# Shaping a nanobody against the helical face of an acylphosphatase

This site on an acylphosphatase from Planctomycetota asks a binder to cover a surface rich in charged and polar side chains. A largely acidic helix runs through the middle, with a strand and loops alongside and small nonpolar patches between the charges. Burying such a surface strips water from polar groups, a cost that close packing and hydrogen bonds have to repay.

The structures here are generated by a model, and every effect on binding is predicted from them rather than measured.

Target sequence: MSQSRYDIRFTGRVQGVGFRMTAQRVARDYTVAGWVRNEPDGSVRCVTEGETSELDRFVEAVQHAMAGNIQDTQIQRSTATGEFTEFSIRH

Starting nanobody: EVQLVESGGGLVQPGGSLTLSCAASGFTFKLFAMAWYRQAPGKKRELVAGISFLSIPNYMDSVKGRFTISRDNAKNSVYLQMNSLRAEDTAVYYCARGFLTSNGDLVVDHWGQGTLVTVSS

Here is the predicted structure of the unmutated complex.
């Protein structure tokens, strides 16, 4: 019932491997909204909002899809702002 | 190569307890949902308990309050503590790796070899 905001950092061999496109494709199967972006330090950052159980399942599905590339997933959790209406790729 | 190796099965009397263990290797264990399934002779394999990558458990109704699933990401292991065992719990128990769909259904992509649990007088 609660709406959460996850600020996620994926590390590993995550840039240049289709990660952002994969995350956007996975997001179509879950009720989540937000964005995914490559970061200058080589990580991929994903900020997304939804029900907590949906966010957990979304992250798990992304990890499954990119398991050979992800070394670690760090999640900071907060209350959703409601600012997102879709899941997009940022540059 | 992904490997899931179960242990801890055996013969136990009704009301008894067993702890099943599953040692995982060949993948980044902490990123995946893990589960225990069981299959009795002549029956379909059924989900017993699952645990998300964040260690959030879920159970089938018939085992709630009797079984506890847990994981230890440092040891790449998932466990099933089975208490108050009944004859109907007799089955081969399988460790499984997967992820949860939006509907909460577990999609399994790797299975262990299984460990037999027999509950009888």
């Amino acid at each position: 019932m609660s709406q959460s905001r996850y600020d996620i950092r994926f590390t590993g061999r995550v840039q240049g491997v289709g990660f952002r496109m994969t995350a956007q494709r996975v997001a179509r199967d879950y009720t989540v909204a937000g964005w995914v972006r490559n970061e200058p330090d080589g990580s991929v950052r994903c900020v997304t909002e939804g029900e907590t159980s949906e966010l957990d399942r979304f992250v798990e599905a992304v990890q499954h899809a990119m398991a050979g590339n992800i070394q670690d997933t760090q999640i900071q959790r907060s209350t959703a702002t409601g600012e997102f209406t879709e899941f997009s790729i940022r540059h | 190569e992904v490997q899931l190796v179960e242990s801890g099965g055996g013969l136990v009397q009704p009301g008894g307890s067993l702890t099943l263990s599953c040692a995982a290797s060949g993948f980044t264990f902490k990123l995946f949902a893990m589960a225990w399934y069981r299959q009795a002779p002549g029956k379909k394999r059924e989900l017993v308990a699952g645990i998300s990558f964040l260690s959030i458990p879920n159970y089938m109704d018939s085992v709630k309050g009797r079984f506890t699933i847990s994981r230890d990401n440092a040891k790449n292991s998932v466990y099933l503590q089975m208490n108050s065992l009944r004859a109907e719990d007799t089955a081969v128990y399988y460790c499984a790796r997967g992820f949860l769909t939006s509907n909460g259904d577990l999609v399994v992509d790797h299975w262990g070899q299984g460990t037999l649990v027999t509950v009888s007088s």

Numbering is sequential along each chain and follows no antibody scheme. At the start, CDR1 lies on the target from Q63 to D72, CDR2 covers the helix from D56 to Q63, and CDR3 reaches from the helix to target Y30. Each step mutates the working design, the best variant so far, and its mutations carry forward only if it improves on that design.

## CDR2 and CDR3 along the helix

Step 1 combines L54E and S102T. Binder L54 rests against target D56, while S102 sits on target Y30 and hydrogen-bonds with E54 and R57. Predicted affinity falls sharply, and the variant cannot be placed reliably. A glutamate beside an aspartate may be repelled, and threonine's methyl may crowd the serine's site, but the two effects cannot be separated.

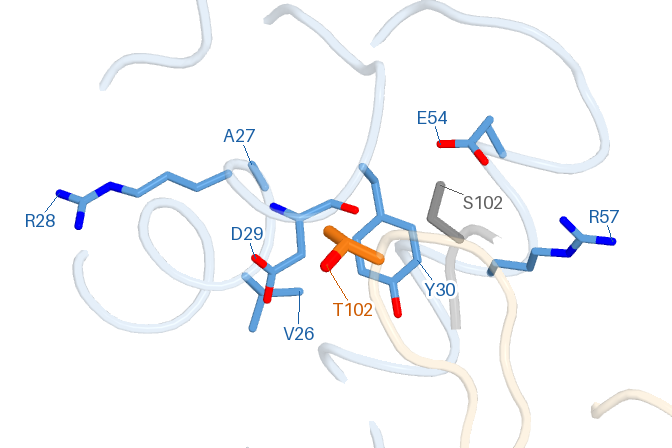
S102T is laid onto the earlier pose near target Y30, E54 and R57, with the old side chain gray, the new one orange and target residues blue. Each close-up shows one of several predicted models, with close polar atoms joined by dashes; the text follows the consensus of the predictions, so the two can differ.

Step 2 makes F99Y in CDR3, where the phenylalanine lies against target E60, A61 and H64. The mutation is predicted to be beneficial and joins the working design. Tyrosine touches the same residues. Its hydroxyl may suit the polar surroundings, though no new hydrogen bond accounts for the gain.

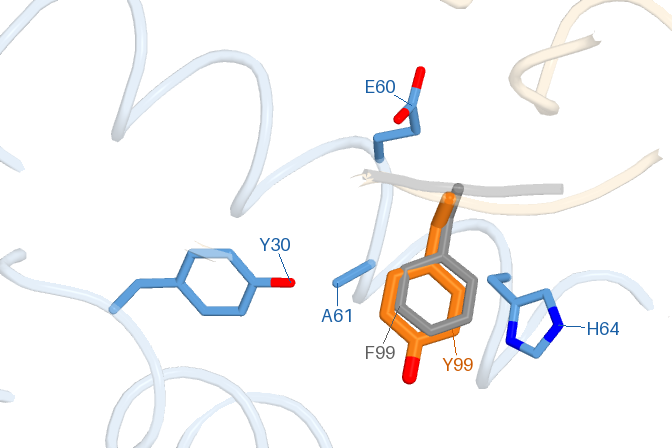
F99Y is shown with target Y30, E60, A61 and H64.

Step 3 pairs T28Q in CDR1 with L100Y in CDR3. T28 grazes target A67 and I70; L100 leans on target R57 and makes backbone hydrogen bonds to Y30 and E60. The pair is expected to hurt badly. No dependable binding arrangement emerges, so there are no contacts to explain the loss.

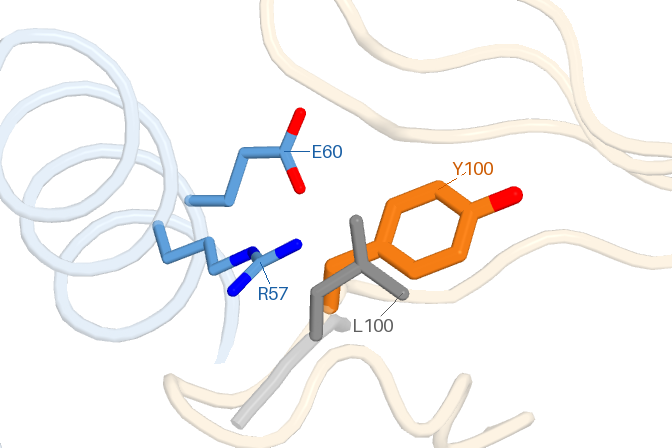
L100Y appears beside target R57 and E60.

Step 4 introduces F53M and T101D. In CDR2, F53 covers target V59, E60 and Q63, with a backbone hydrogen bond to E60, while T101 in CDR3 only brushes target Y30 and R57. This is predicted to be strongly deleterious, and the binder's position becomes uncertain. Either losing the flat ring or adding negative charge near an acidic face could be responsible.

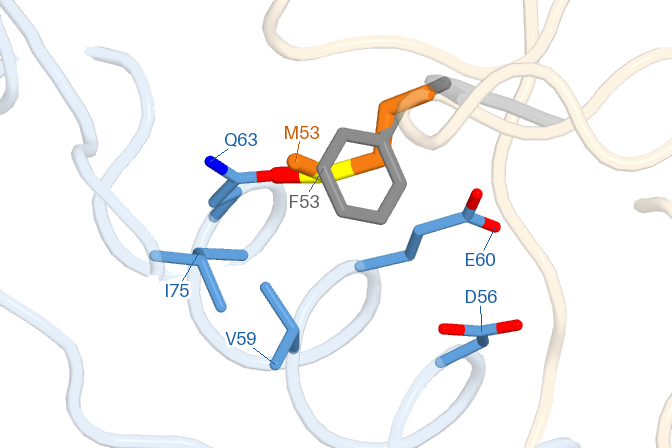
F53M is shown among target D56, V59, E60 and Q63.

Step 5 brings together F29L and L100Y. Binder F29, in CDR1, has no lasting contact with the target, and L100 lies on target R57 with its backbone bonded to Y30 and E60. Predicted affinity rises substantially, and both mutations are kept. Y100 retains those contacts, and L29 stays off the interface. An aromatic ring can lie favorably along arginine, but L100Y also belongs to the losing pair in step 3, so its value may depend on context. L29 might alter how CDR1 is supported.

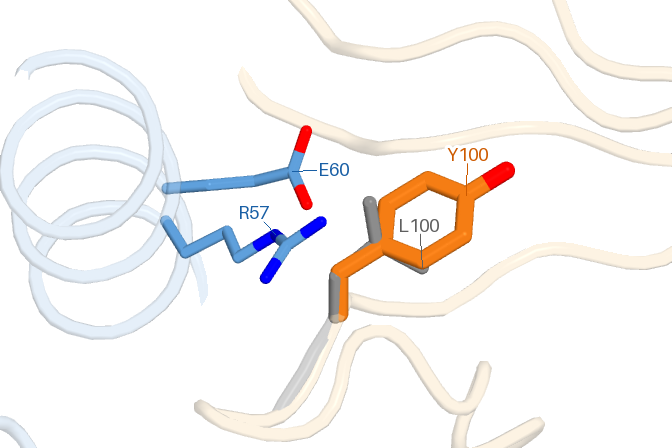
Target R57 and E60 are drawn next to L100Y.

Step 6 changes a CDR3 residue in glancing contact with target R57, through N103G. It is expected to help, and it carries forward. The contact remains marginal, so the benefit may come from glycine's backbone freedom, which could ease the turn next to binder S102.

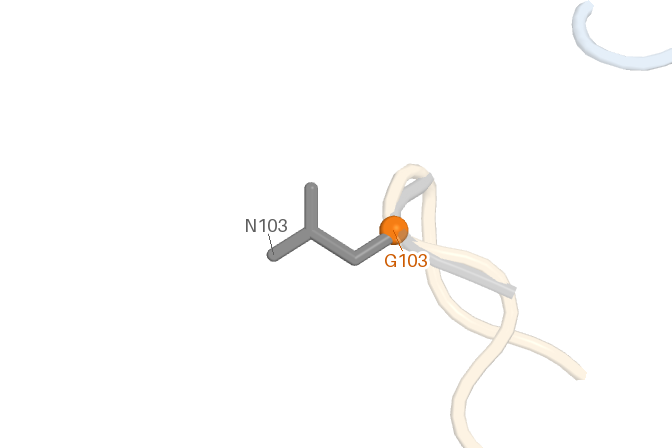
N103G is shown with no target residue close enough to draw.

## CDR2 at the helix and the rim of the interface

Step 7 places two histidines in CDR2, S52H and F53H. S52 lies just within reach of target E60, and F53 now spans target D56, V59, E60 and Q63. Predicted affinity falls steeply, with no reliable fit for the variant. Histidine may be too bulky at 52, too polar at 53, or both.

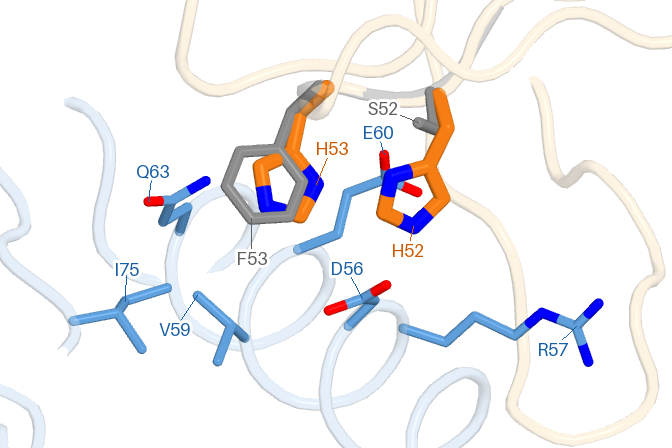
S52H and F53H are laid onto the earlier pose near target D56, V59, E60 and Q63.

Step 8 combines T28Q with I56E in CDR2. In the working design, T28 has no persistent target contact, and binder I56 skims target D56. The pair is predicted to be beneficial and is adopted. Q28 hydrogen-bonds to the backbone of target I70, while E56 makes no stable contact. Glutamine's longer reach plausibly contributes, although this step does not isolate it and step 3 shows that T28Q does not guarantee a gain.

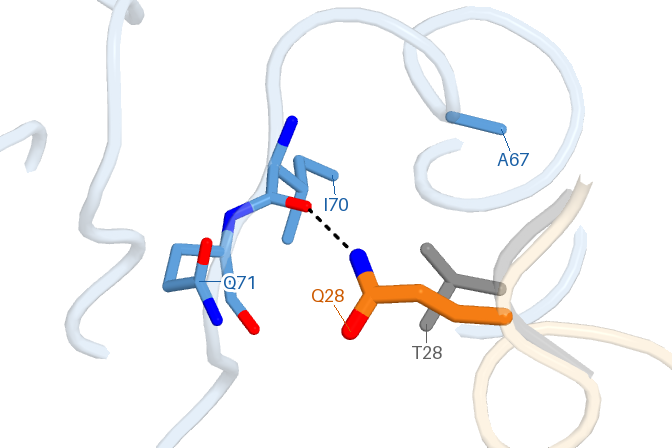
T28Q appears with target A67, I70 and Q71.

Step 9 makes L29F and S52T. Binder L29 is off the interface, and S52 lightly meets target E60. Together they are expected to hurt. F29 gains no contact and T52 stays marginal, so the contacts leave the loss unexplained; packing within the binder is one possible cause.

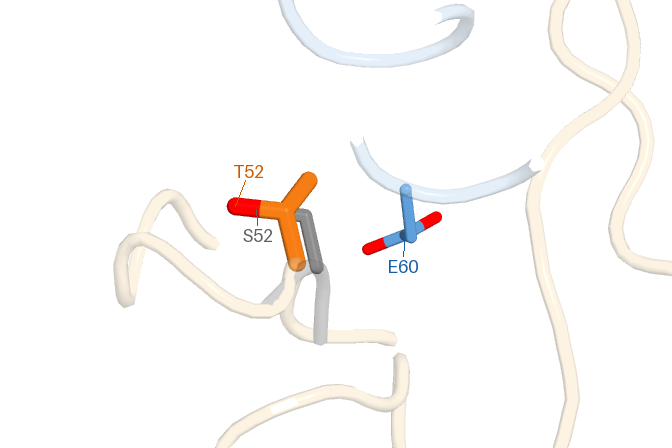
S52T is drawn beside target E60.

Step 10 makes two conservative CDR3 mutations, T101S and D105E. T101 brushes target Y30 and R57, and D105 has no consistent partner on the target. The pair is predicted to be neutral, leaving the working design unchanged. The new residues are as loosely engaged as the old, which suggests some tolerance for similar side chains here.

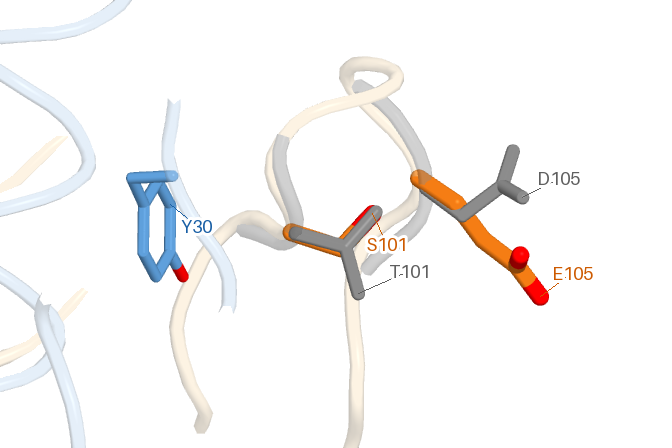
T101S and D105E are shown with target Y30.

## CDR1 where the helix meets the strand

Step 11 is L31G. The leucine nestles against target Q63, A67 and I70, and its backbone hydrogen-bonds to Q63. A large fall in predicted affinity follows, and the complex has no trustworthy geometry. Glycine probably leaves that patch uncovered and may also loosen the backbone that supplies the hydrogen bond.

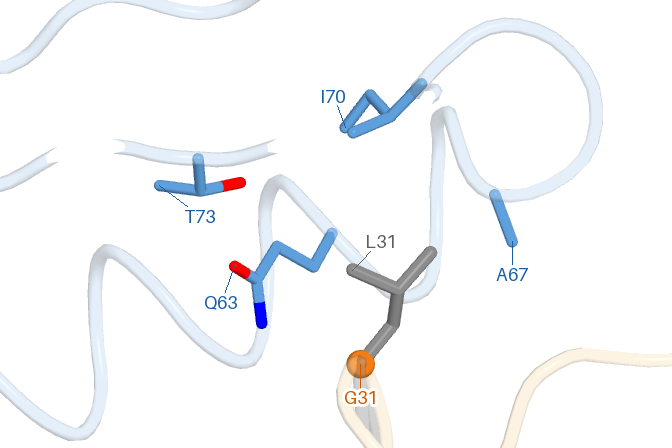
L31G is laid onto the earlier pose beside target Q63, A67, I70 and T73.

Step 12, Q28L, replaces the glutamine that bonds to the backbone of target I70. It is predicted to be strongly deleterious. L28 finds no lasting contact, and the binder shifts on the target. Leucine's side chain cannot hydrogen-bond, so this single mutation supports the idea that the amide helps hold CDR1 in place.

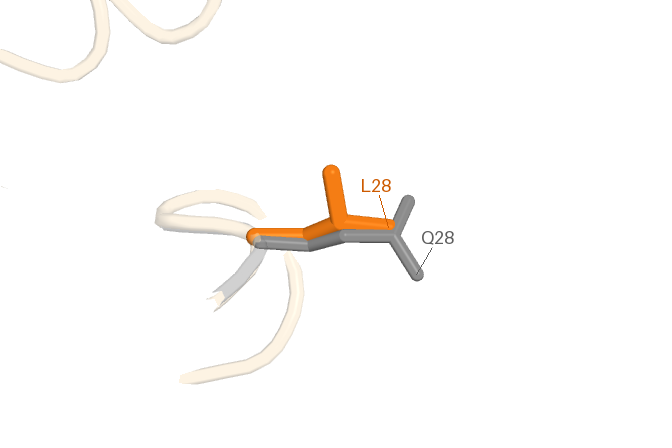
Q28L is shown with the old binder laid onto the new pose and no target residue near enough to draw.

## The binder loops around target E60

Step 13 pairs Y99D with S102Y in CDR3. Y99 rests on target A61 and H64, while S102 contacts target Y30 and bonds with E54 and R57. The mutations are expected to hurt severely, and no clear docking arrangement remains. Aspartate would replace a ring with a negative charge near target E60, and tyrosine may not fit the serine's space. Either could suffice.

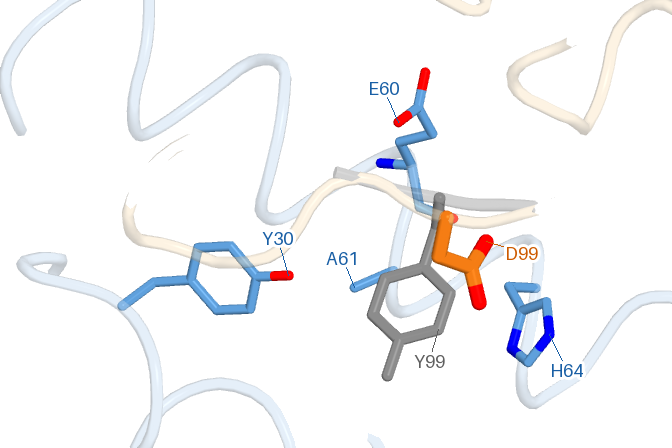
Y99D is laid onto the earlier pose with target Y30, E60, A61 and H64.

Step 14 makes S52L and F53I, at the serine bordering target E60 and the ring covering D56, V59, E60 and Q63. Predicted affinity falls a long way. L52 remains marginal, and I53 keeps only the packing and backbone bond with E60. Binder L54 picks up contacts with target V59 and E60, but the backbone bonds from binder L31 to target Q63 and from binder Y100 to target E60 disappear. The branched pair seems to disturb the seating of all three loops, so hydrophobicity alone appears insufficient.

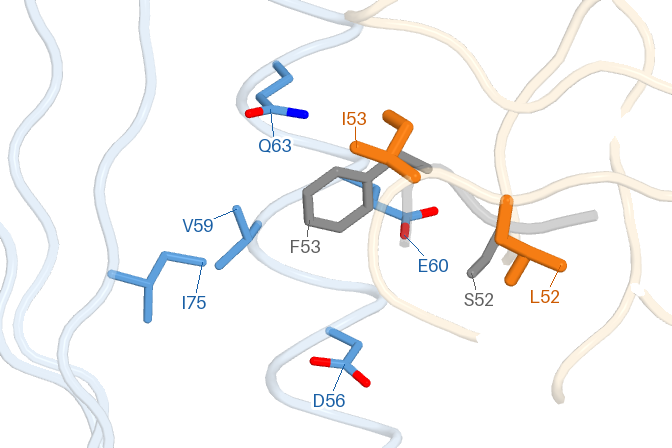
S52L and F53I appear with target D56, V59, E60 and Q63.

Step 15 makes S52K alone, again at the edge of target E60. The mutation is predicted to be highly deleterious, and the binder's placement is unresolved. Although lysine could in principle pair with the glutamate, there is probably too little room for so long a side chain.

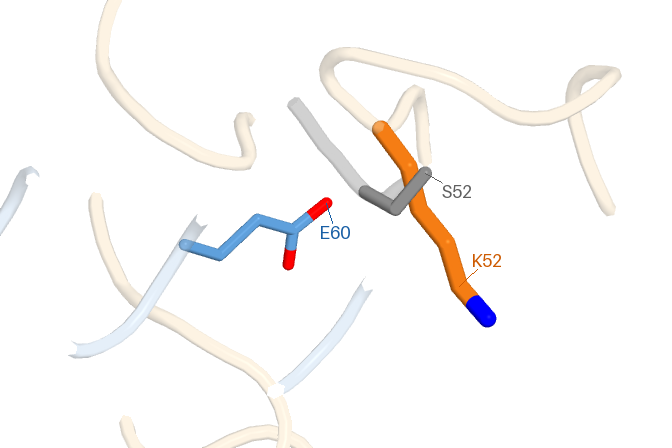
S52K is laid onto the earlier pose next to target E60.

Step 16, Y99F, removes the hydroxyl from the ring lying on target A61 and H64. Predicted affinity is essentially unchanged, and Y99 stays. F99 contacts both residues as well as target E60. The ring appears to be the main requirement, with tyrosine's advantage in step 2 depending on the surrounding sequence.

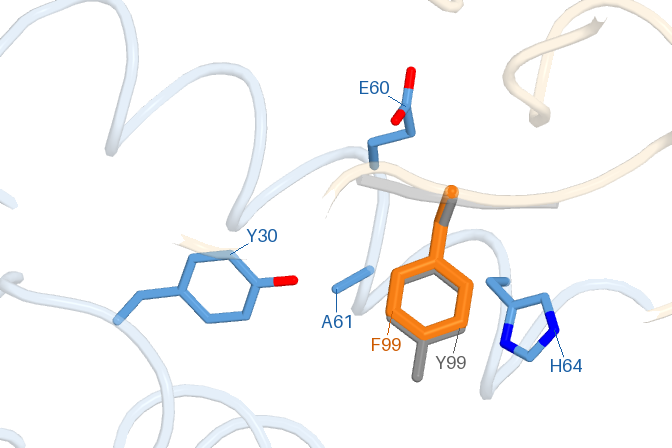
Y99F is drawn with target Y30, E60, A61 and H64.

Step 17 applies S52T by itself to the serine that grazes target E60. It is predicted to be neutral, so S52 is retained. Threonine makes the same faint contact, and its extra methyl apparently fits. This points to L29F as the likelier cause of the loss in step 9.

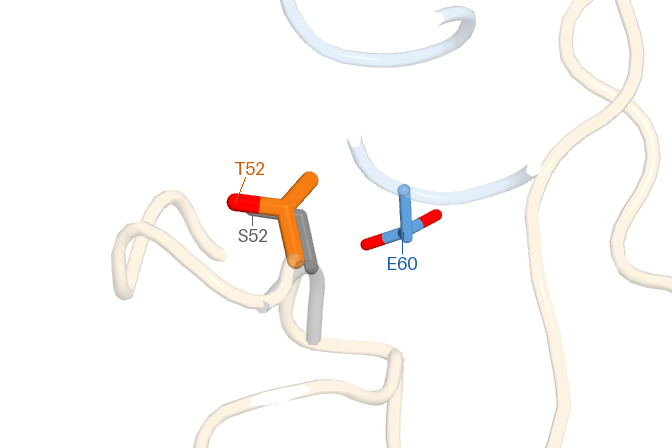
Target E60 is shown alongside S52T.

## The whole interface

The best design is the one formed in step 8, carrying T28Q, F29L, I56E, F99Y, L100Y and N103G. Its predicted affinity is far above that of the start, and its interface is modelled with confidence.

Final nanobody: EVQLVESGGGLVQPGGSLTLSCAASGFQLKLFAMAWYRQAPGKKRELVAGISFLSEPNYMDSVKGRFTISRDNAKNSVYLQMNSLRAEDTAVYYCARGYYTSGGDLVVDHWGQGTLVTVSS

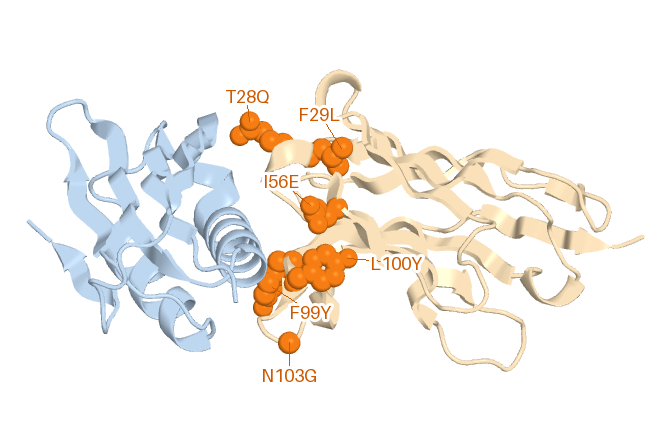
The final complex has the target in pale blue and the binder in pale orange, with side chains that differ from the start as orange spheres.

The predictions favor aromatic and nonpolar cover over the target helix, despite its charge. Binder F53 spans the stretch from D56 to Q63, with binder L54 beside it on D56. Tyrosine or phenylalanine at 99 covers target A61 and H64, and binder L31 and F32 cover the end of the helix around A67. Y100 lies on target R57, though its benefit is seen only together with L29.

Around that core, the favored design places polar groups against specific partners: binder Q28 at the backbone of target I70, K30 at target D72 and the Q71 backbone, S102 at target E54 and R57, and D109 at target H64. The roles of K30, F32 and D109 rest on modelled contacts alone, since none is mutated. With little or no direct contact, the predictions also prefer leucine at binder position 29, glycine at 103, and a small serine or threonine at 52.

The clearest things to avoid, on these predictions, are glycine at 31, leucine at 28 and lysine at 52. Other bulky residues at 52, replacements for F53 or S102, and acidic residues at binder positions 54, 99 and 101 are also disfavored, although that evidence comes only from paired mutations.